# Side-chain substitutions in an antibody Fv against an Anaerococcus protein

The target is a putative Se/S carrier protein-like domain-containing protein from Anaerococcus.

Target sequence: MIVITFDTTTDAMMMELFAKANDFPGQLIPIPNFLSASCGLAFKSTLEEDQAKTRLADKQINYAKIYKIEEEKKIPKAKK

Starting Fv, numbered sequentially along each chain: VH: QVQLVQSGAEVKKPGASVKVSCKASGYVRGLRDFSWVRQAPGQGLEWMGVIAAGRLEYYAQKLQGRVTMTTDTSTSTAYMELRSLRSDDTAVYYCARESRSGLAVWGQGTTVTVSS VL: DIQMTQSPSSLSASVGDRVTITCRASEDIYHALSWYQQKPGKAPKLLIYAADKLHTGVPSRFSGSGSGTDFTLTISSLQPEDFATYYCQQTLVEPTFGQGTKLEIK

This is the structural model for those sequences.
């Protein structure tokens, strides 16, 4: 799984709205404790990193970094 | 020090369109998005939409189909156009810019009055 | 849509009072909440972002707290310039504002 981070809360919101409109699997979560970012929200997804990068670049979605995460239980519970 | 200077007040008839400008001046590095918020007389704040770096825009669902937001990067100016105006579109229209700290910089507001 | 409900709608207070304003979200918004101050005829000013972080230049008498659905803005010792209307805003999804809380001089 991957975690996508953002520089601003607007970027995080735009990601969530894009994901819902484009069937991009995942949801916003509180940023995991072991990651550090300017925004306190991150986007958790089951997509592979390369798939996510391609889809985000095609639609010019702003993000800071994508992290590949091996252990799901380190990730905060997602919104619903 | 960033300032947002908006275009002047407008009086419009129902069915017309209005286009409000928002020019960023001063140091703009690190600011990315133009957001628009309006406030009807005696009412609260209503978020209208955002345009992210001239790439992606999102409009409030209530305004879908009636609003267009654009930017001109050569002049550091954002525009908001609202079409098919109704009397309940009478409001003060604000532009604002997000830094890492939310909507940190606001324009002075543009009063749009829609009356027959 | 996420609805934001502020309480109270208005209150009167004296200079030096401790004032508390609350904001409730209709669903979990984590820490995606901002507080704004607005005076008549002026644009809003950002006070608090990410629920509890003070925006640059905002006096330390302002503080924010809460997460999830319940949030609080506190003014520890009210000053004459603090009489204004206060708005919360969620930024998790399509941003929505609370209806506002008008703080008046007693």
């Amino acid at each position: 799984m991957i975690v996508i981070t953002f520089d601003t809360t607007t970027d995080a919101m735009m990601m969530e709205l894009f994901a819902k409109a484009n069937d991009f699997p995942g949801q916003l979560i509180p940023i995991p404790n072991f990651l550090s970012a300017s925004c306190g929200l991150a986007f958790k997804s089951t997509l592979e990193e390369d798939q996510a990068k391609t889809r985000l670049a095609d639609k010019q979605i702003n993000y800071a970094k994508i992290y590949k995460i091996e252990e799901e239980k380190k990730i905060p519970k997602a919104k619903k | 020090q960033v300032q947002l200077v908006q275009s002047g007040a407008e009086v419009k008839k129902p069915g017309a369109s209005v286009k409000v400008s928002c020019k960023a001046s001063g140091y703009v590095r690190g600011l990315r998005d133009f957001s628009w918020v309006r406030q009807a007389p005696g009412q609260g704040l209503e978020w209208m939409g955002v345009i992210a770096a001239g790439r992606l825009e999102y409009y409030a669902q209530k305004l879908q189909g009636r609003v267009t937001m654009t930017t001109d990067t050569s002049t550091s100016t954002a525009y908001m156009e609202l079409r098919s105006l109704r009397s309940d579109d009478t409001a003060v229209y604000y532009c604002a810019r997000e830094s890492r700290s939310g909507l940190a910089v606001w324009g002075q507001g543009t009063t749009v009055t829609v009356s027959s | 849509d996420i609805q934001m409900t502020q309480s109270p709608s208005s209150l009167s207070a004296s200079v030096g009072d401790r004032v508390t304003i609350t904001c409730r979200a209709s669903e979990d918004i984590y820490h995606a909440l901002s507080w704004y101050q607005q005076k008549p005829g002026k644009a809003p000013k950002l006070l608090i972002y990410a629920a509890d972080k003070l925006h640059t230049g905002v006096p330390s008498r302002f503080s924010g707290s809460g997460s999830g659905t319940d949030f609080t803005l506190t003014i520890s010792s009210l000053q004459p310039e603090d009489f204004a209307t206060y708005y919360c805003q969620q930024t998790l999804v399509e941003p929505t504002f609370g209806q506002g809380t008008k703080l008046e001089i007693k």

All structures and changes in binding described here come from prediction, not measurement.

## 1. Light-chain D28T and E94M

Light-chain Asp28 in CDR-L1 has no steady target contact, and Glu94 in CDR-L3 grazes the target's Met13. With D28T and E94M in place, the binder is predicted to underperform the starting design, which remains the baseline. The variant has no reliable pose, and the sparse original contacts do not explain the loss.

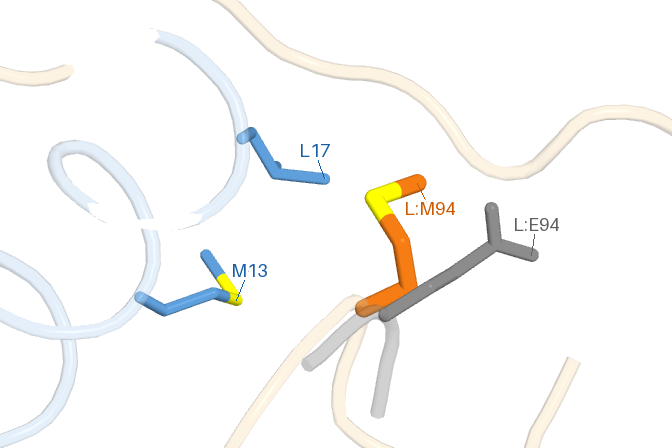
Light-chain E94M beside target Met13 and Leu17, with the old side chain gray, the new one orange and target residues blue. Each close-up shows one of several predicted models, with close polar atoms joined by dashes; the text counts only contacts that most of the models share.

## 2. Heavy-chain Y58L

Heavy-chain Tyr58 in CDR-H2 rests against Met14 and Leu17 on a target helix. If Y58L is made, the binder is expected to bind less well, so tyrosine stays. No dependable pose emerges. Leucine is hydrophobic but shorter, and may cover this patch less well than a flat ring does.

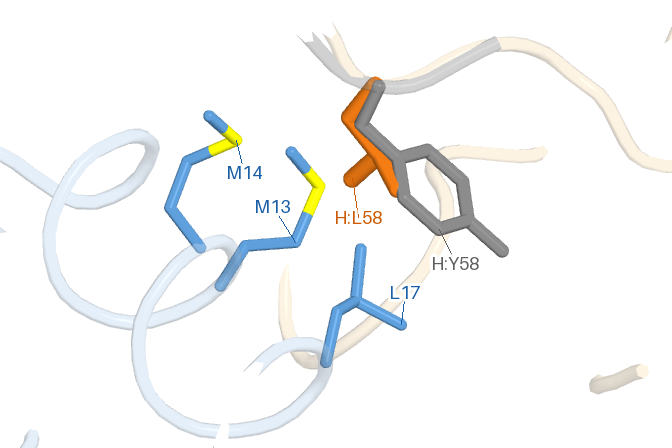
Heavy-chain Y58L, laid onto the earlier design's pose, with target Met13, Met14 and Leu17.

## 3. Heavy-chain E98L

Heavy-chain Glu98 in CDR-H3 lies against the target's Thr8 and Thr10, hydrogen-bonding to the Thr10 side chain and the backbone of Thr9 and Thr10. E98L sends predicted binding below the baseline and is dropped. The pose becomes uncertain. A carboxylate suits the exposed backbone NH groups at the start of a helix, and leucine probably leaves them unsatisfied.

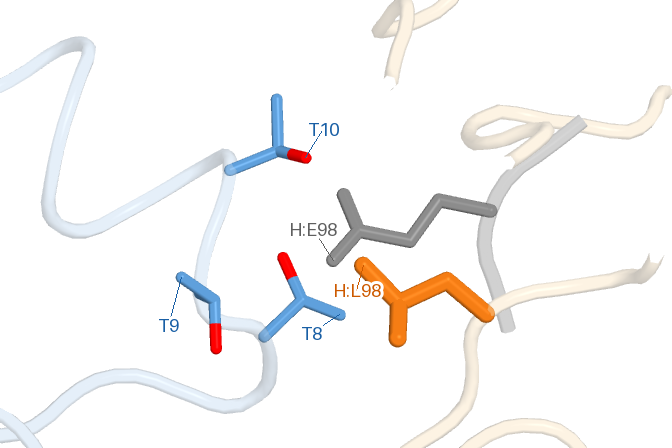
Heavy-chain E98L with target Thr8, Thr9 and Thr10.

## 4. Heavy-chain V50A, L56F and Y58F

In CDR-H2, Val50 contacts the target's Thr10, Leu56 contacts Met14, and Tyr58 covers Met14 and Leu17. With V50A, L56F and Y58F, the modelled binder falls short of the baseline, and none is kept. Without a trustworthy pose, the smaller residue at 50, the added bulk at 56 and the missing hydroxyl at 58 all remain possible causes.

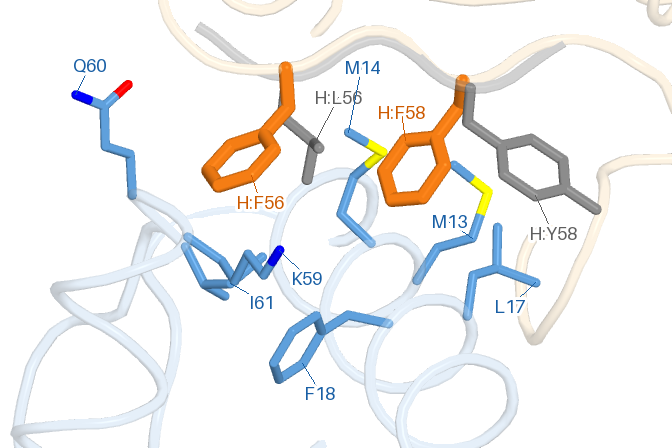
Heavy-chain Y58F and L56F, laid onto the earlier design's pose, with target Met13, Met14, Leu17, Phe18 and Lys59 to Ile61.

## 5. Heavy-chain D33H and L56K, light-chain H31K

Heavy-chain Asp33 in CDR-H1 touches the target's Thr10 and sits near the like charge of Asp11. Heavy-chain Leu56 contacts Met14, while light-chain His31 has no steady partner. If D33H, L56K and H31K are made, the binder is predicted to bind better, and this variant becomes the baseline.

His33 lies against Thr8, Thr10 and Asp11 and hydrogen-bonds to Thr8 and Asp11. Lys56 brushes Met14 and Lys59 to Ile61, and Lys31 remains unengaged. Heavy-chain Ala52 gains contact with Met14, while heavy-chain Arg32 loses its Asp11 salt bridge and Asn62 packing. Replacing repulsion with hydrogen bonding is a plausible source of the gain, although D33H is not tested alone.

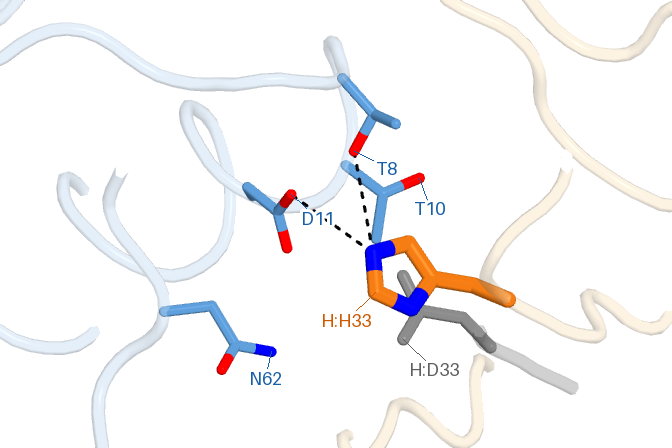
Heavy-chain D33H with target Thr8, Thr10, Asp11 and Asn62.

## 6. Light-chain P95F

Light-chain Pro95 in CDR-L3 sits against the target's Met13. P95F lifts predicted binding above the baseline and is carried forward. Phe95 spans Thr9, Thr10 and Met13, while heavy-chain Tyr58 gains Met13 and heavy-chain Ala52 loses Met14. The ring likely buries threonine methyl groups that proline cannot reach.

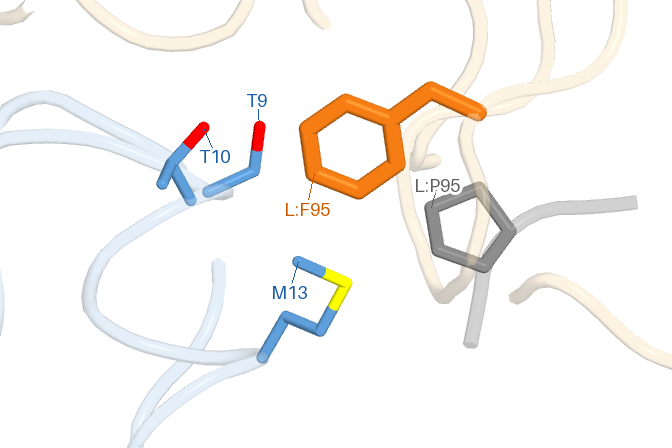
Light-chain P95F with target Thr9, Thr10 and Met13.

## 7. Heavy-chain R32H and S101R, light-chain T91S

Heavy-chain Arg32 forms a salt bridge with the target's Asp7 and touches Thr8. Heavy-chain Ser101 and light-chain Thr91 both contact Thr9, the latter also through a backbone hydrogen bond. With R32H, S101R and T91S, the binder is computed to underperform the baseline, which stands. No pose is reliable. Losing the salt bridge or disturbing the fit around Thr9 could each contribute.

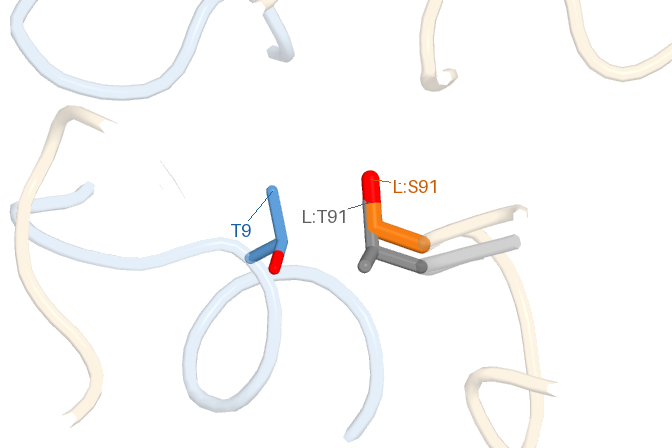
Light-chain T91S with target Thr9.

## 8. Heavy-chain Y58R, light-chain Y49W and L92A

Heavy-chain Tyr58 covers the target's Met13 and Leu17. Light-chain framework residue Tyr49 skims Ser38, and Leu92 in CDR-L3 meets Leu41 on a target strand. If Y58R, Y49W and L92A are made, the binder is expected to bind far worse, and all are discarded. The pose is unresolved, but placing a charge at one hydrophobic patch while trimming the contact at another is a likely cause.

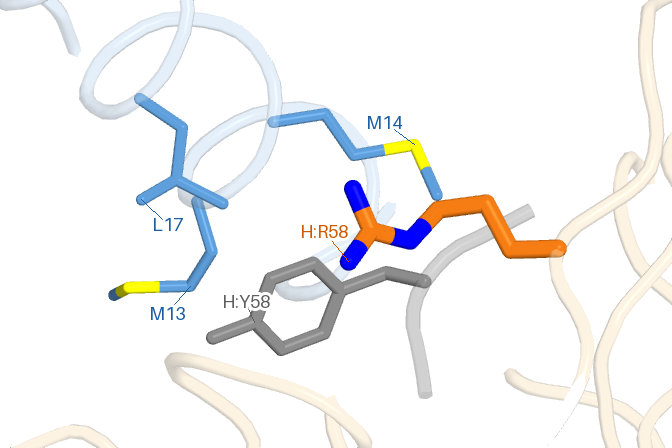
Heavy-chain Y58R with target Met13, Met14 and Leu17.

## 9. Heavy-chain A53G, R100S and S101R

Heavy-chain Ala53 grazes the target's Asn62. In CDR-H3, Arg100 contacts Ser38 and makes a backbone-to-backbone hydrogen bond with Thr9, which Ser101 also touches. A53G, R100S and S101R leave predicted binding about level, and the baseline is unchanged.

Gly53 still grazes Asn62, Ser100 keeps Ser38 without the backbone bond, and Arg101 finds no steady partner. Heavy-chain Arg55 gains contact with Gln60. Either these changes offset one another or each matters little.

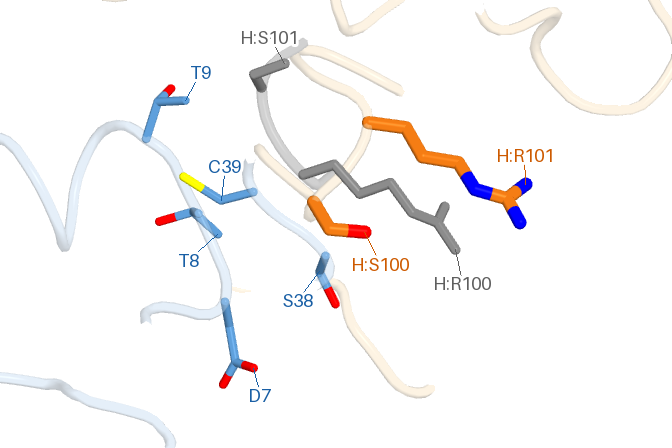
Heavy-chain R100S and S101R with target Asp7, Thr8, Thr9, Ser38 and Cys39.

## 10. Heavy-chain R29F and S101R, light-chain Y30F

Heavy-chain Arg29 has no steady contact, heavy-chain Ser101 touches the target's Thr9, and light-chain Tyr30 rests on Pro30. With R29F, S101R and Y30F, the binder is predicted to trail the baseline, so none is retained.

Phe30 reaches Ile29 as well as Pro30, but neither Phe29 nor Arg101 engages the target. The salt bridge to Asp7 passes from heavy-chain Arg32 to Arg100. S101R also occurs in the neutral variant 9, so it cannot simply be blamed.

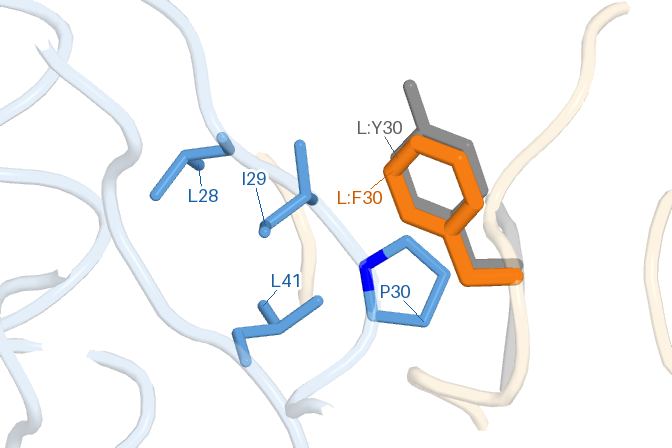
Light-chain Y30F with target Leu28, Ile29, Pro30 and Leu41.

## 11. Heavy-chain A52T, Y58L and R100S

Heavy-chain Ala52 lacks a steady partner, Tyr58 covers the target's Met13 and Leu17, and Arg100 engages Ser38 and the Thr9 backbone. If A52T, Y58L and R100S are made, modelled binding weakens, and the baseline holds.

Thr52 brushes Thr10 and Met14. Ser100 loses the backbone bond and only skims Asp7, Ser38 and Cys39, while light-chain Ala32 gains Leu41. Leu58 retains Met13 and Leu17, yet its cost in variant 2 suggests that reaching the same residues is not enough to replace the ring.

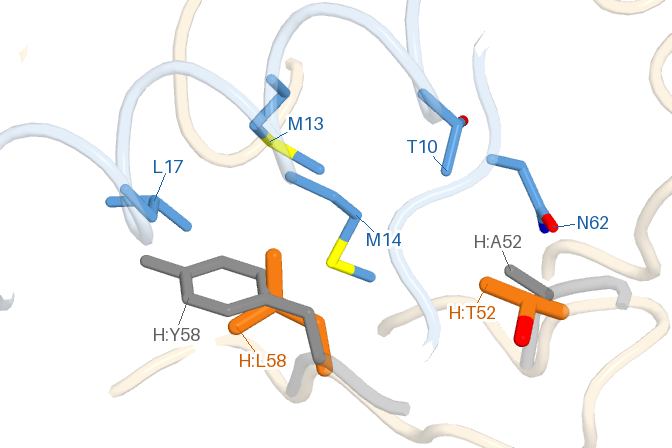
Heavy-chain Y58L and A52T with target Thr10, Met13, Met14, Leu17 and Asn62.

## 12. Heavy-chain S99T

Heavy-chain Ser99 in CDR-H3 makes no steady target contact. S99T leaves predicted binding essentially flat and is not adopted. Thr99 just reaches the target's Thr8, light-chain Ala32 gains Leu41, and heavy-chain Arg32 loses its Asp7 salt bridge. The added methyl group seems to bring no net benefit.

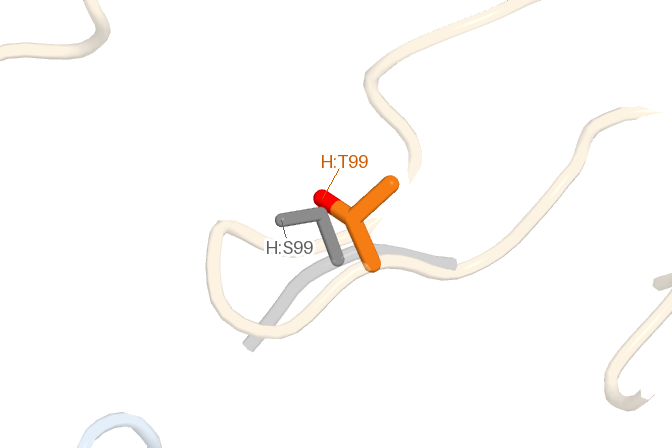
Heavy-chain S99T, with no target residue close enough to be drawn.

## 13. Heavy-chain A52T and G54N

In CDR-H2, Ala52 has no steady partner and Gly54 grazes the target's Gln60. With A52T and G54N, the binder is predicted to outbind the baseline and replaces it.

Asn54 hydrogen-bonds to Asn62 and the Gln60 backbone. Thr52 lightly touches Thr10 and Met14, and light-chain Ala32 gains Leu41. An amide can both donate and accept hydrogen bonds, which suits this polar target loop, though the two substitutions may share the credit.

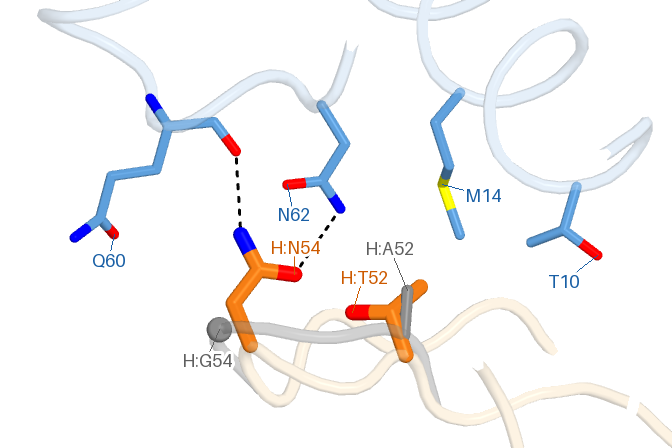
Heavy-chain G54N and A52T with target Thr10, Met14, Gln60 and Asn62.

## 14. Light-chain L92A

Light-chain Leu92 now makes only glancing contact with the target's Met13, Leu28 and Leu41. If L92A is made, the binder is expected to bind worse, so leucine stays. Ala92 keeps only a light touch on Met13, and neighboring Val93 loses its Met13 contact. Even a loosely fitted leucine apparently helps fill this hydrophobic space and position the loop.

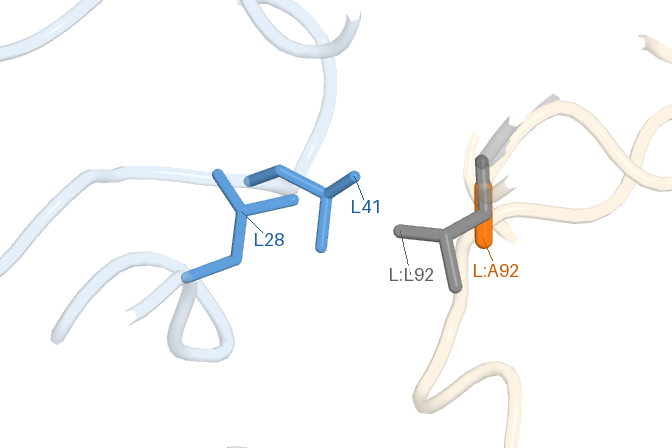
Light-chain L92A with target Leu28 and Leu41.

## 15. Heavy-chain N54L and K56L, light-chain F95M

Heavy-chain Asn54 hydrogen-bonds to the target's Asn62 and the Gln60 backbone, while Lys56 bonds to the Lys59 backbone and touches Gln60. Light-chain Phe95 covers Thr9, Thr10 and Met13. N54L, K56L and F95M bring predicted binding far below the baseline and are set aside.

Both leucines touch Gln60 but cannot supply the hydrogen bonds, probably a major cost. Met95 keeps the ring's partners, though light-chain Val93 loses Met13, so F95M may also contribute.

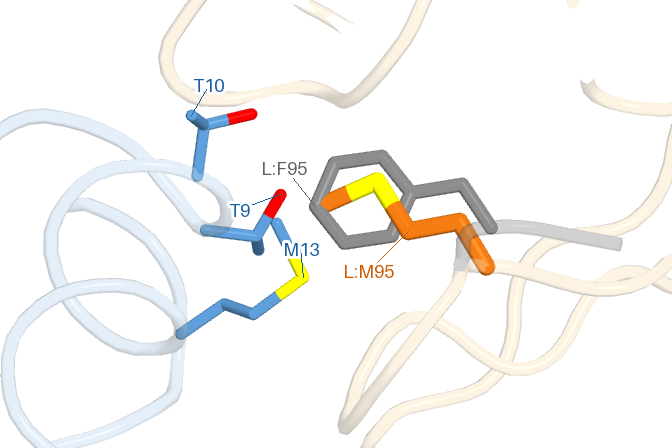
Light-chain F95M with target Thr9, Thr10 and Met13.

## 16. Heavy-chain S99Q

Heavy-chain Ser99 still has no steady target contact. With S99Q, the modelled binder outperforms the baseline, and the substitution is kept. Gln99 makes no steady contact either, but neighboring Arg100 regains its backbone hydrogen bond with the target's Thr9. The benefit may be indirect, through a CDR-H3 conformation that threonine does not favor.

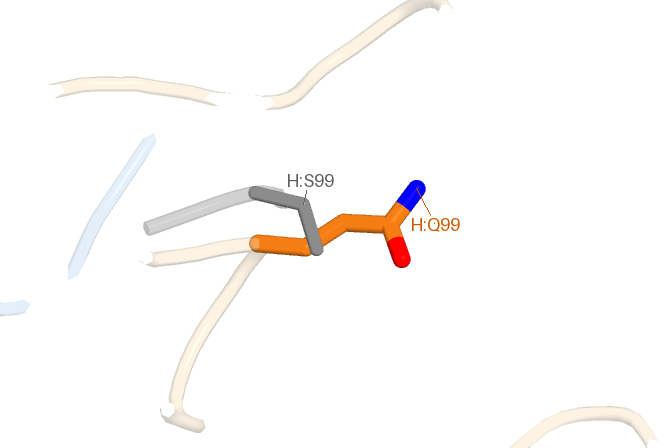
Heavy-chain S99Q, with no target residue near enough to be shown.

## 17. Heavy-chain R100S, light-chain A32L and L92A

Heavy-chain Arg100 engages the target's Ser38 and the Thr9 backbone. Light-chain Ala32 skims Leu41, and Leu92 grazes Met13, Leu28 and Leu41. If R100S, A32L and L92A are made, the binder is predicted to bind far worse, and the baseline remains.

Ser100 keeps the Thr9 bond and adds one to the Ser38 backbone, and Leu32 meets Gly40 and Leu41. Ala92 loses steady contact, and Val93 again leaves Met13. L92A, unfavorable alone, probably explains part of the drop, and the bulkier Leu32 may add to it.

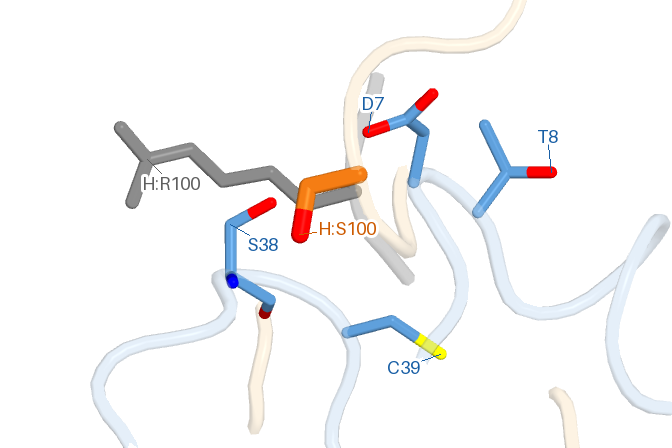
Heavy-chain R100S with target Asp7, Thr8, Ser38 and Cys39.

## 18. Heavy-chain A53N and R100S, light-chain E94G

Heavy-chain Ala53 has no steady contact, Arg100 engages the target's Ser38 and the Thr9 backbone, and light-chain Glu94 grazes Met13. A53N, R100S and E94G raise predicted binding above the baseline and are carried forward.

Ser100 retains both contacts and hydrogen-bonds to the Ser38 backbone. Asn53 is unengaged, Gly94 still grazes Met13, and light-chain Tyr30 gains Ala78. The serine bond may help, but it also forms in variant 17, so the contacts alone do not explain the gain.

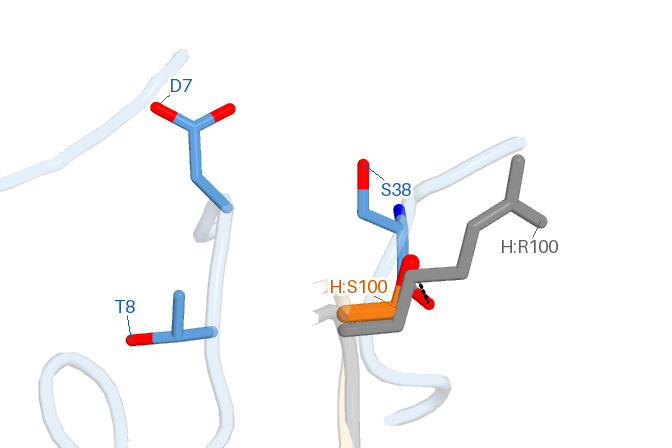
Heavy-chain R100S with target Asp7, Thr8 and Ser38.

## The resulting design

Variant 18 is the best overall, with a confidently modelled interface and far better predicted binding than the starting Fv. It carries heavy-chain D33H, A52T, A53N, G54N, L56K, S99Q and R100S, and light-chain H31K, E94G and P95F.

Final sequence: VH: QVQLVQSGAEVKKPGASVKVSCKASGYVRGLRHFSWVRQAPGQGLEWMGVITNNRKEYYAQKLQGRVTMTTDTSTSTAYMELRSLRSDDTAVYYCAREQSSGLAVWGQGTTVTVSS VL: DIQMTQSPSSLSASVGDRVTITCRASEDIYKALSWYQQKPGKAPKLLIYAADKLHTGVPSRFSGSGSGTDFTLTISSLQPEDFATYYCQQTLVGFTFGQGTKLEIK

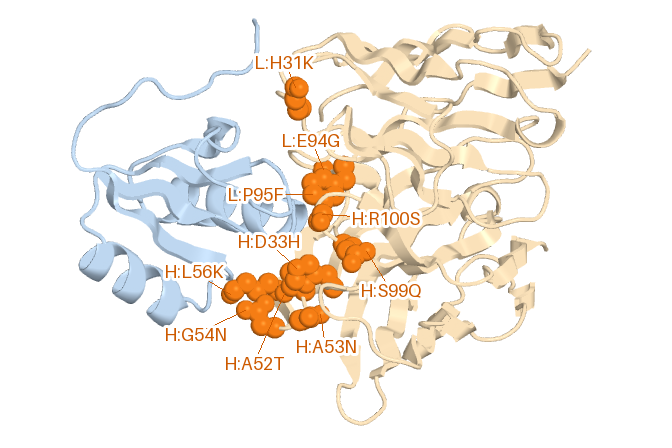
The final complex, with the target pale blue, the binder pale orange and side chains that differ from the start as orange spheres.

## What this target wants from a binder

Around target Asp7 to Asp11, the predictions favor polar complementarity from the heavy chain: a glutamate at 98 to meet the start of the helix, a hydrogen-bonding histidine at 33, and an arginine at 32 facing Asp7. Glutamine at 99 appears to help indirectly, while the value of serine at 100 depends on context.

Along Thr9, Thr10, Met13, Met14 and Leu17, they favor aromatic rings at light-chain 95 and heavy-chain 58, with light-chain Leu92 extending the hydrophobic surface toward Leu41. At Lys59 to Asn62, they favor hydrogen-bonding side chains such as heavy-chain Asn54 and Lys56, although that evidence comes from combined substitutions.

Single substitutions argue against leucine at heavy-chain 58 or 98 and against shrinking light-chain Leu92. With less certainty, the predictions also disfavor an acidic residue beside target Asp11 and purely hydrophobic side chains against the Gln60 loop.